The starting design was a helical minibinder of 88 residues, modelled against holo-[acyl-carrier-protein] synthase from Oscillospiraceae. It lay with its second helix along the target surface and its first helix supporting one edge of the interface.

Target sequence: MIQLGFDAAQVSRLEKSMRNPRFCERVFSAQENALIAAKLRPAETAAAHFAAKEALGKALRCGIFGFDLRQAAVLRRPDGSPCFAFSGELAGRMEQLGLTAEVSLSHEGGYAFACVLLQPGR

Starting binder sequence: RESREERRRRLREALAMLRDAVSARAPAAAGLDPAERDELVDDILFVLEAKGLLPSREDVKEVVREFRDELRDRGERALVRSLERYLR

A model of the two together, with the target as the first chain:
């Protein structure tokens, strides 16, 4: 069974939210915050990660409030492509469901976009 | 520029999402200490703000007040104090 989720996040809105360091600490993992802070346009990257977490929630049919957002860390493979690193209770849920997640990110015109594909693991 | 009617629809969406988020976490909320309840409320509102549903302090106050009143009407007290922090 394959499940899809898609979402968009406005970069300027994430830039506003990021002014509160507690937002960043509660929404992004420590690894994500380090990655985001190192980017040329941190708010753009943060918006993409936020959109990815929303897209994941849609694909899982539980919504963005259905898991701890920090447990769905969006990181980068050595080739630079985005990936999820699941932790905690969410990692257990993904394993129990037998699902893997693929994610693609893009940005254009002040928006970041994310698409998440859930598929059986192998 | 957002109209009055558009703003009302947006705030009703935010209230519905707040209600759903608390419902999804309600069993856990009863077992939380006051600081953990504050964090739960904060986390939900952080997300609603990032989604653009509550861009101003007045929007936050209006939605929080409505939800706090709903909880009081039902006699559901666990998160009332945490919500009231936003009404000052």
């Amino acid at each position: 069974m394959i499940q899809l989720g898609f979402d968009a996040a406005q970069v300027s809105r994430l830039e506003k939210s990021m002014r509160n360091p507690r937002f960043c600490e509660r929404v992004f993992s420590a690894q994500e915050n380090a990655l985001i802070a190192a980017k040329l346009r941190p708010a753009e990257t943060a918006a993409a990660h936020f959109a990815a977490k929303e897209a994941l929630g849609k694909a899982l049919r539980c919504g963005i409030f259905g898991f701890d957002l920090r447990q769905a860390a969006v990181l980068r493979r050595p080739d630079g492509s985005p990936c999820f690193a699941f932790s905690g209770e969410l990692a257990g849920r993904m394993e129990q469901l037998g699902l893997t997640a693929e994610v693609s990110l893009s940005h254009e015109g002040g928006y970041a976009f994310a698409c998440v594909l859930l598929q059986p693991g192998r | 520029r957002e109209s009055r009617e558009e703003r009302r629809r947006r705030l009703r969406e935010a209230l519905a999402m707040l209600r759903d988020a608390v419902s999804a976490r309600a069993p856990a909320a009863a077992g939380l200490d006051p600081a953990e309840r504050d964090e739960l409320v904060d986390d939900i509102l952080f997300v609603l703000e990032a989604k653009g549903l509550l861009p101003s302090r007045e929007d936050v106050k209006e939605v929080v007040r409505e939800f706090r009143d709903e909880l009081r009407d039902r006699g559901e007290r666990a998160l009332v104090r945490s919500l009231e922090r936003y009404l000052r």

All structures and binding changes described here came from computer predictions, and none was measured experimentally.

The binder's second helix crossed both charged and nonpolar ground. At one end, its Glu39 and Asp43 formed salt bridges with target Arg26. In the middle, binder Phe46 rested against target Arg22, Phe23 and Arg26, while binder Ala50 met target Phe23 and Phe50. At the far end, binder Lys51 lay across target Phe50 and paired with target Glu54.

Alongside ran a target loop bearing Ile64 and Phe65. Binder Val47 touched both residues, and binder Ala21, Ile44 and Leu48 also gathered around Phe65, whose backbone was hydrogen-bonded to binder Arg25. This design served as the current lead until a variant improved on it, and each variant was built from, and compared with, the lead of the time.

The change p.Leu71Ala was predicted to leave binding about the same. Position 71 belonged to the binder's third helix, and neither leucine nor alanine made lasting contact with the target from there. Removing nonpolar bulk away from the interface apparently mattered little to the modelled complex, although this said little about the binder's own stability. Leu71 was retained.

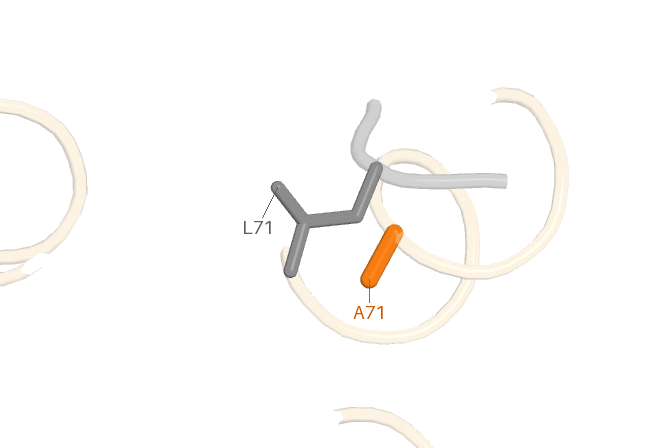
The p.Leu71Ala site, with no target residue near enough to draw; close-ups show the old side chain in gray, the new one in orange and target residues in blue. Dashes in these pictures mark polar contacts in a single prediction; the text follows the consensus of the predictions, so the two can differ.

With p.Glu39Ala, predicted binding diminished. The glutamate on the binder's second helix had formed a salt bridge with target Arg26, whereas alanine, short and uncharged, had no persistent contact with the target. The likely cost was the loss of a negative charge facing an arginine-rich patch, and the current lead kept its glutamate.

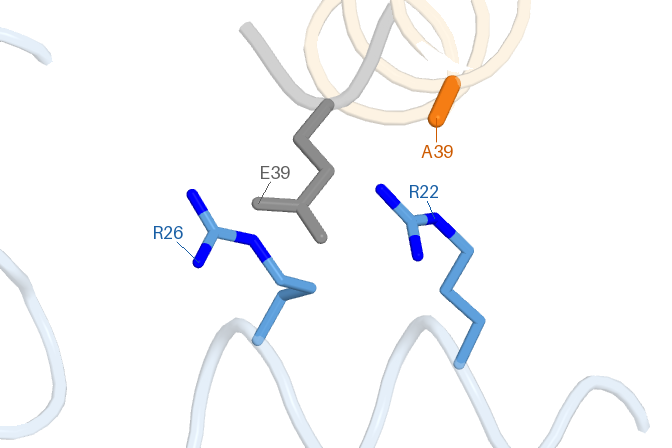
The p.Glu39Ala change, shown with target Arg22 and Arg26.

The p.Arg25Lys variant made no appreciable difference to predicted binding. Lysine at this first-helix position preserved the hydrogen bond to the backbone of target Phe65 and also leaned against that residue. Elsewhere, target Arg26 lost its salt bridge with binder Glu39 and its contact with binder Phe46. Either long, basic side chain seemed able to serve the target loop, and the change was not adopted.

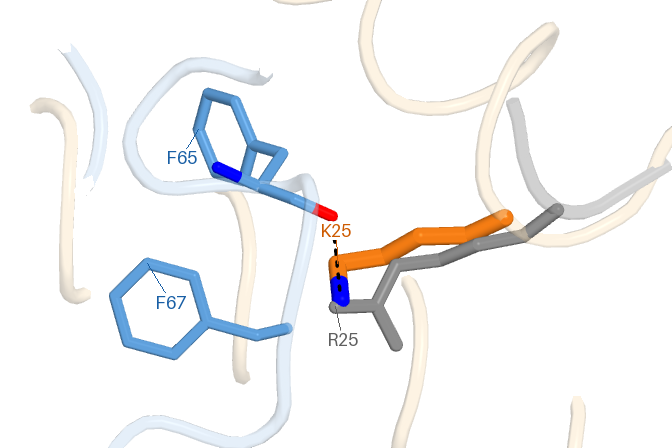
The p.Arg25Lys change, shown with target Phe65 and Phe67.

Introducing p.Lys51Tyr was predicted to diminish binding sharply. The binder's lysine had suited its surroundings in two ways, with its hydrocarbon stem against target Phe50 and its positive tip paired with target Glu54. Tyrosine offered a broad, stiff ring and no positive charge. The variant could not be placed reliably on the target, so its new contacts were unknown, but lost charge and poor fit were both plausible causes. Lys51 stayed.

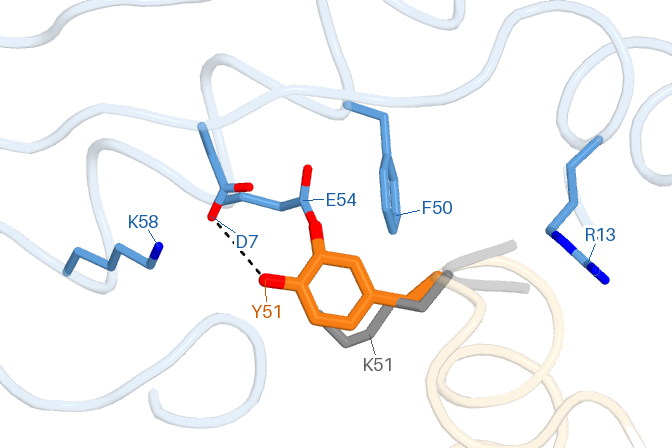
The p.Lys51Tyr change, shown with target Asp7, Arg13, Phe50, Glu54 and Lys58.

For p.Glu49Thr, the prediction was diminished binding. Both the original glutamate and the threonine only grazed target Arg13 and Ser17, so the contacts did not explain the result. A weaker long-range attraction to the arginine, or threonine's poorer suitability for the binder's second helix, might have contributed. The change was dropped.

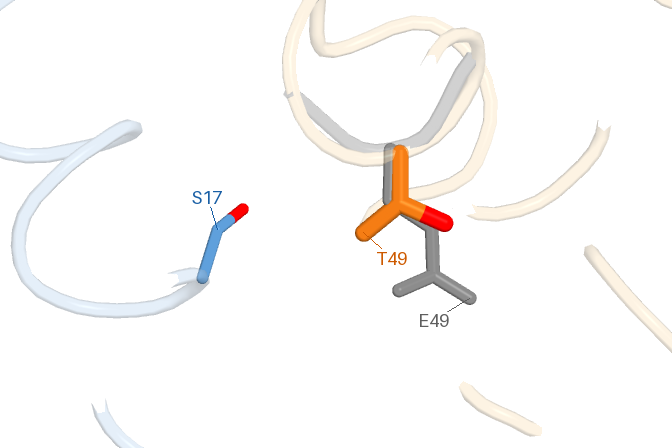
The p.Glu49Thr change, shown with target Ser17.

The next change, p.Pro55Arg, was predicted to boost binding. The proline, in the binder loop after the second helix, had made no sustained contact with the target. Arginine reached toward target Arg13, bringing like charges close together, which would ordinarily be unfavorable. The contacts therefore gave no clear reason for the gain, though replacing proline may have let the loop settle differently. This variant became the current lead.

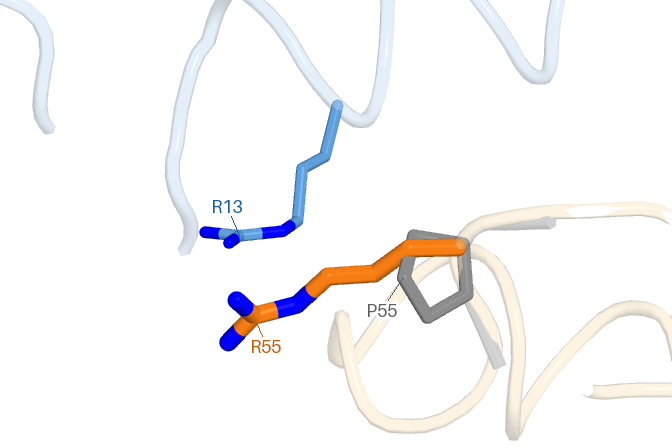
The p.Pro55Arg change, shown with target Arg13.

On that background, p.Glu39Asp boosted predicted binding. In the current lead, binder Glu39 had lain against target Arg26 and formed a salt bridge with it. Aspartate kept both interactions and added a salt bridge to target Arg22. Being one methylene shorter, it probably held its carboxylate where both arginines could share it. Together with the alanine result, this suggested that both the charge and its placement mattered. Asp39 was carried forward alongside Arg55.

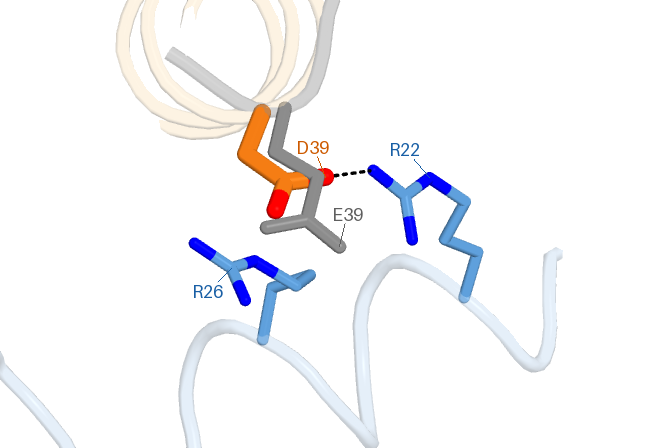
The p.Glu39Asp change, shown with target Arg22 and Arg26.

A large drop in predicted binding followed p.Ala21Met. Alanine on the binder's first helix had touched target Phe65, and methionine touched the same residue without finding another partner. Although methionine often sits well against an aromatic ring, here its extra length may have crowded the space that Phe65 occupied between the binder helices. The current lead was unchanged.

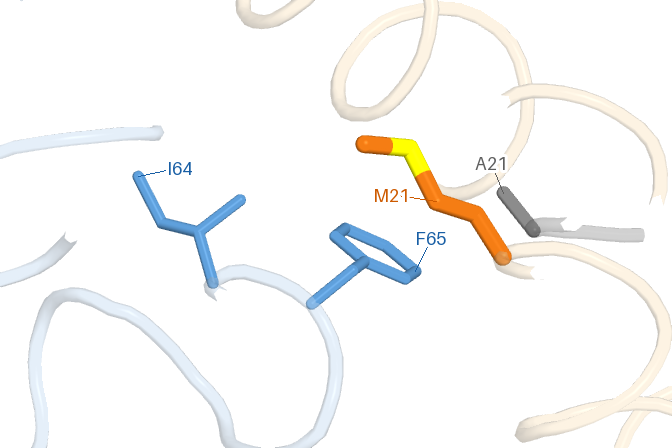
The p.Ala21Met change, shown with target Ile64 and Phe65.

The p.Ala50Gly variant was predicted to diminish binding greatly. The binder alanine's methyl group had fitted against target Phe23 and Phe50, while glycine merely skimmed those rings and nearby target Leu14 and Ser17. Binder Val47 also lost touch with target Phe50, and a contact gained between binder Leu48 and target Phe65 did not make up the difference. The methyl probably filled a small nonpolar hollow, and glycine may also have loosened the second helix. Ala50 was kept.

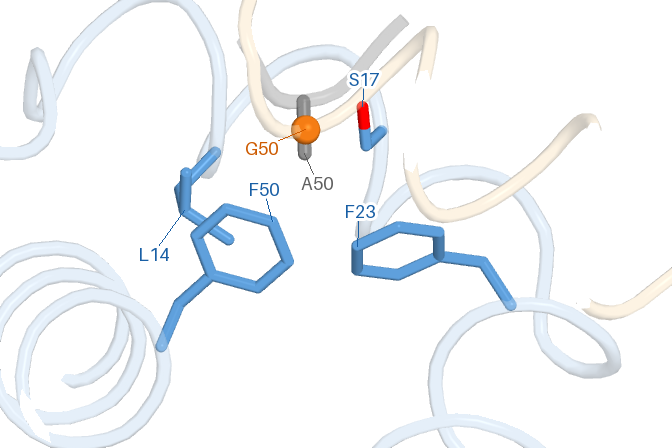
The p.Ala50Gly change, shown with target Leu14, Ser17, Phe23 and Phe50.

Predicted binding fell steeply with p.Lys51Phe. The change replaced the binder lysine that bridged to target Glu54 and lay over target Phe50, and, as with tyrosine, no dependable bound arrangement emerged. Since the two aromatic residues fared alike, the tyrosine hydroxyl was unlikely to have been the problem. The site seemed to prefer a flexible, positive side chain, although these variants could not separate charge from shape. The lysine again remained.

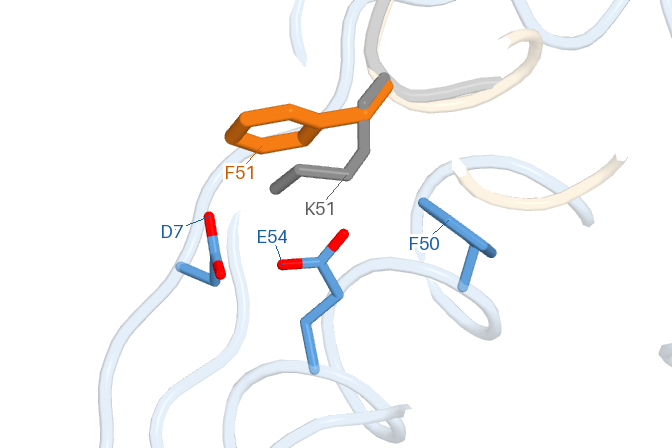
The p.Lys51Phe variant laid onto the earlier design's pose, shown with target Asp7, Phe50 and Glu54.

The change p.Ala21Leu was predicted to diminish binding by a wide margin. Like the alanine it replaced, the binder's leucine contacted target Phe65, so the list of partners alone did not account for the loss. Branched leucine and unbranched methionine had now given similar results, pointing to side-chain volume as the likely difficulty. Leucine was not taken forward.

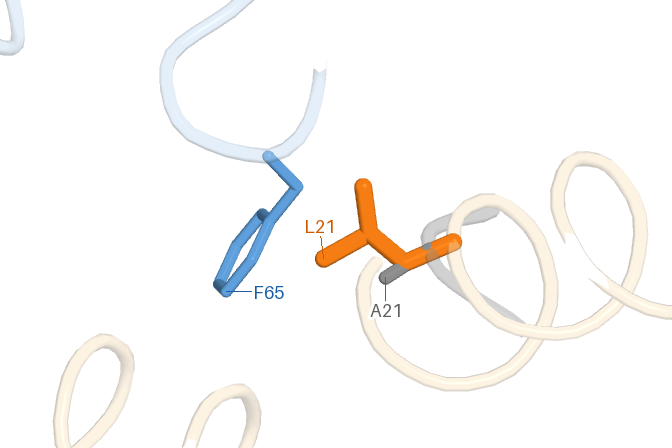
The p.Ala21Leu change, shown with target Phe65.

With p.Ala21Gly, the model predicted a boost in binding. Binder position 21 went from resting against target Phe65 to scarcely reaching it, while binder Met17, one helical turn earlier, came into contact with the ring. Removing the methyl group plausibly let Phe65 settle closer to the first helix, consistent with the penalties for larger residues. Gly21 joined Asp39 and Arg55 in the current lead.

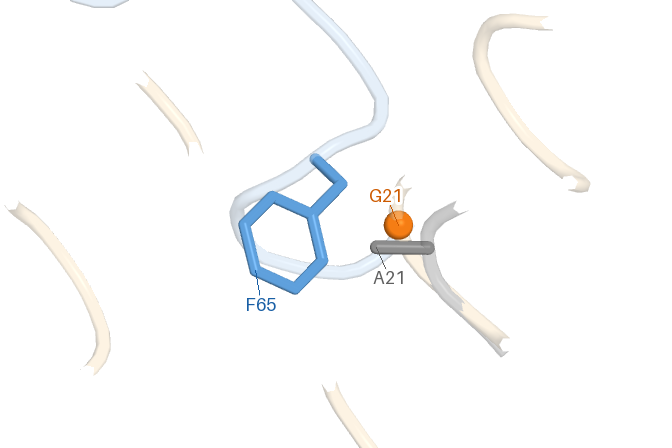
The p.Ala21Gly change, shown with target Phe65.

Tested on this new background, p.Arg25Lys left predicted binding essentially unchanged. Binder Arg25 had both touched target Phe65 and hydrogen-bonded to its backbone, and this time lysine kept only the touch. Meanwhile, binder Arg55 gained a backbone hydrogen bond with target Lys16. Either the bond to Phe65 contributed little or the new one offset its loss. Arginine stayed at position 25.

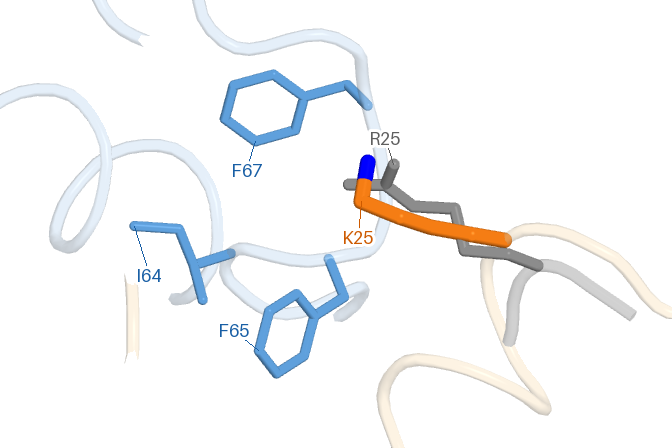
The p.Arg25Lys change, shown with target Ile64, Phe65 and Phe67.

The p.Leu79Ile variant was predicted to bind about as well as the current lead. Neither isomer at this position in the binder's fourth helix had a stable contact with the target. Binder Arg25 no longer leaned against target Phe65, but without evident consequence. As at position 71, a change away from the interface offered no advantage and was set aside.

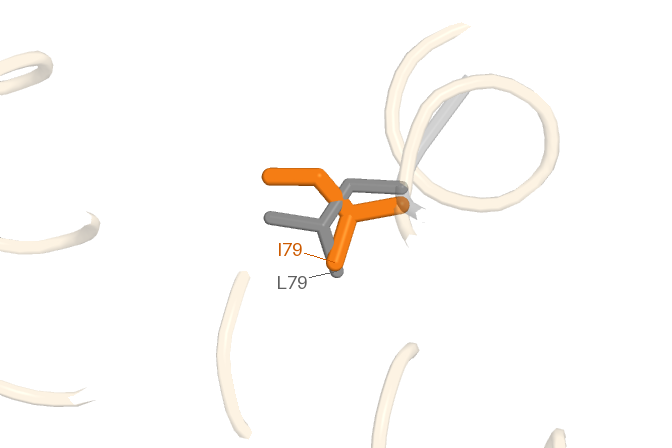
The p.Leu79Ile site, with no target residue near enough to draw.

The change p.Gly21Ser diminished predicted binding. Where the binder's glycine had only brushed target Phe65, serine made fuller contact, and binder Leu48 also came against that residue. The added contact was evidently no benefit. Even a small side chain seemed to take up room that the ring needed, and a polar hydroxyl may have been a poor neighbor for it. Gly21 was retained.

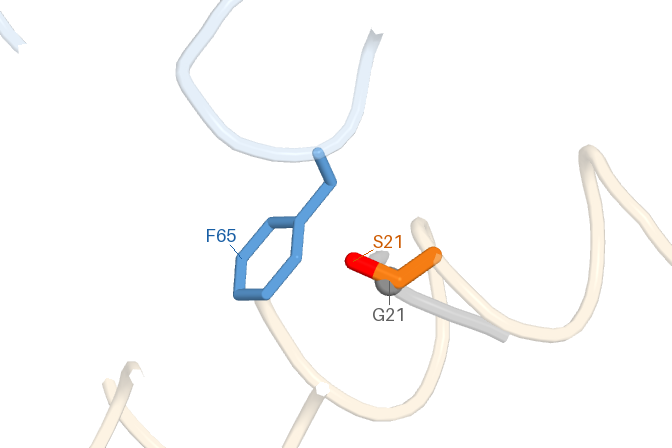
The p.Gly21Ser change, shown with target Phe65.

Substituting p.Val47Met was predicted to diminish binding severely. Valine on the binder's second helix had nestled among target Phe50, Ile64 and Phe65. Methionine kept Ile64 and Phe65 but exchanged Phe50 for target Leu69, and the surrounding interface shifted. Binder Arg25 lost its hydrogen bond to the target's Phe65 backbone, and binder Asp39 moved its close contact from target Arg26 to Arg22. Binder Asp43 gained a salt bridge with target Arg22, and binder Leu48 met target Phe65. The longer side chain probably disturbed a fit that compact valine had satisfied, and Val47 stayed.

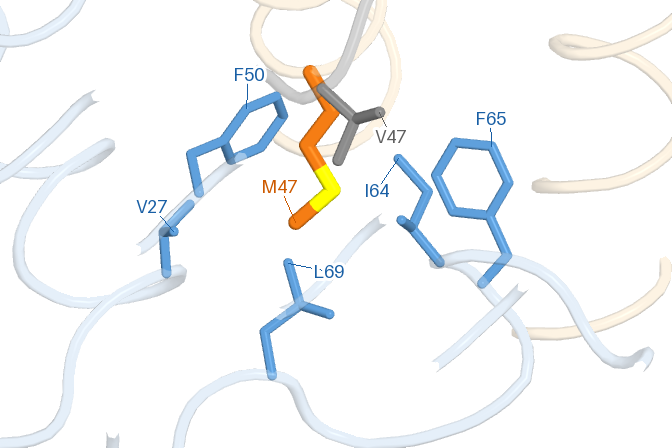
The p.Val47Met change, shown with target Val27, Phe50, Ile64, Phe65 and Leu69.

The best design overall was p.Ala21Gly/p.Glu39Asp/p.Pro55Arg. It was predicted to boost binding greatly over the starting design, and its interface was modelled with confidence.

Final binder sequence: RESREERRRRLREALAMLRDGVSARAPAAAGLDPAERDDLVDDILFVLEAKGLLRSREDVKEVVREFRDELRDRGERALVRSLERYLR

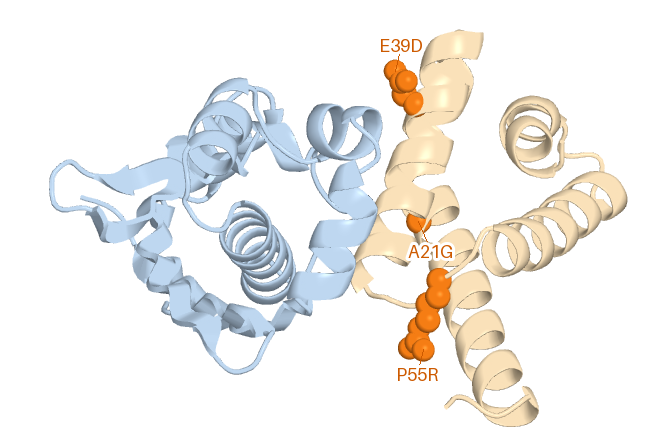
The whole final complex, with the target in pale blue, the binder in pale orange and the side chains that differ from the start as orange spheres.

Overall, the predictions favored a binder that fitted closely around the target's phenylalanines and supplied complementary charges on either side. In the nonpolar center, they preferred compact Val47 against target Phe50, Ile64 and Phe65, and the methyl of Ala50 against target Phe23 and Phe50. Binder Phe46 and Ile44 also sat in this region, but were never varied. Target Phe65 appeared to need room, best provided by glycine at binder position 21, with Met17 and either arginine or lysine at 25 alongside.

Facing target Arg22 and Arg26, the predictions favored acidic residues, especially aspartate at binder position 39, accompanied in the final model by the untested Asp42 and Asp43. Facing target Phe50 and Glu54, they favored Lys51. Binder Glu49 and Arg55, the latter finally resting against target Arg13, were worth keeping for less clear reasons. The changes to avoid were added bulk at binder position 21, methionine at 47, glycine at 50, aromatic rings at 51 and loss of the acid at 39 or 49.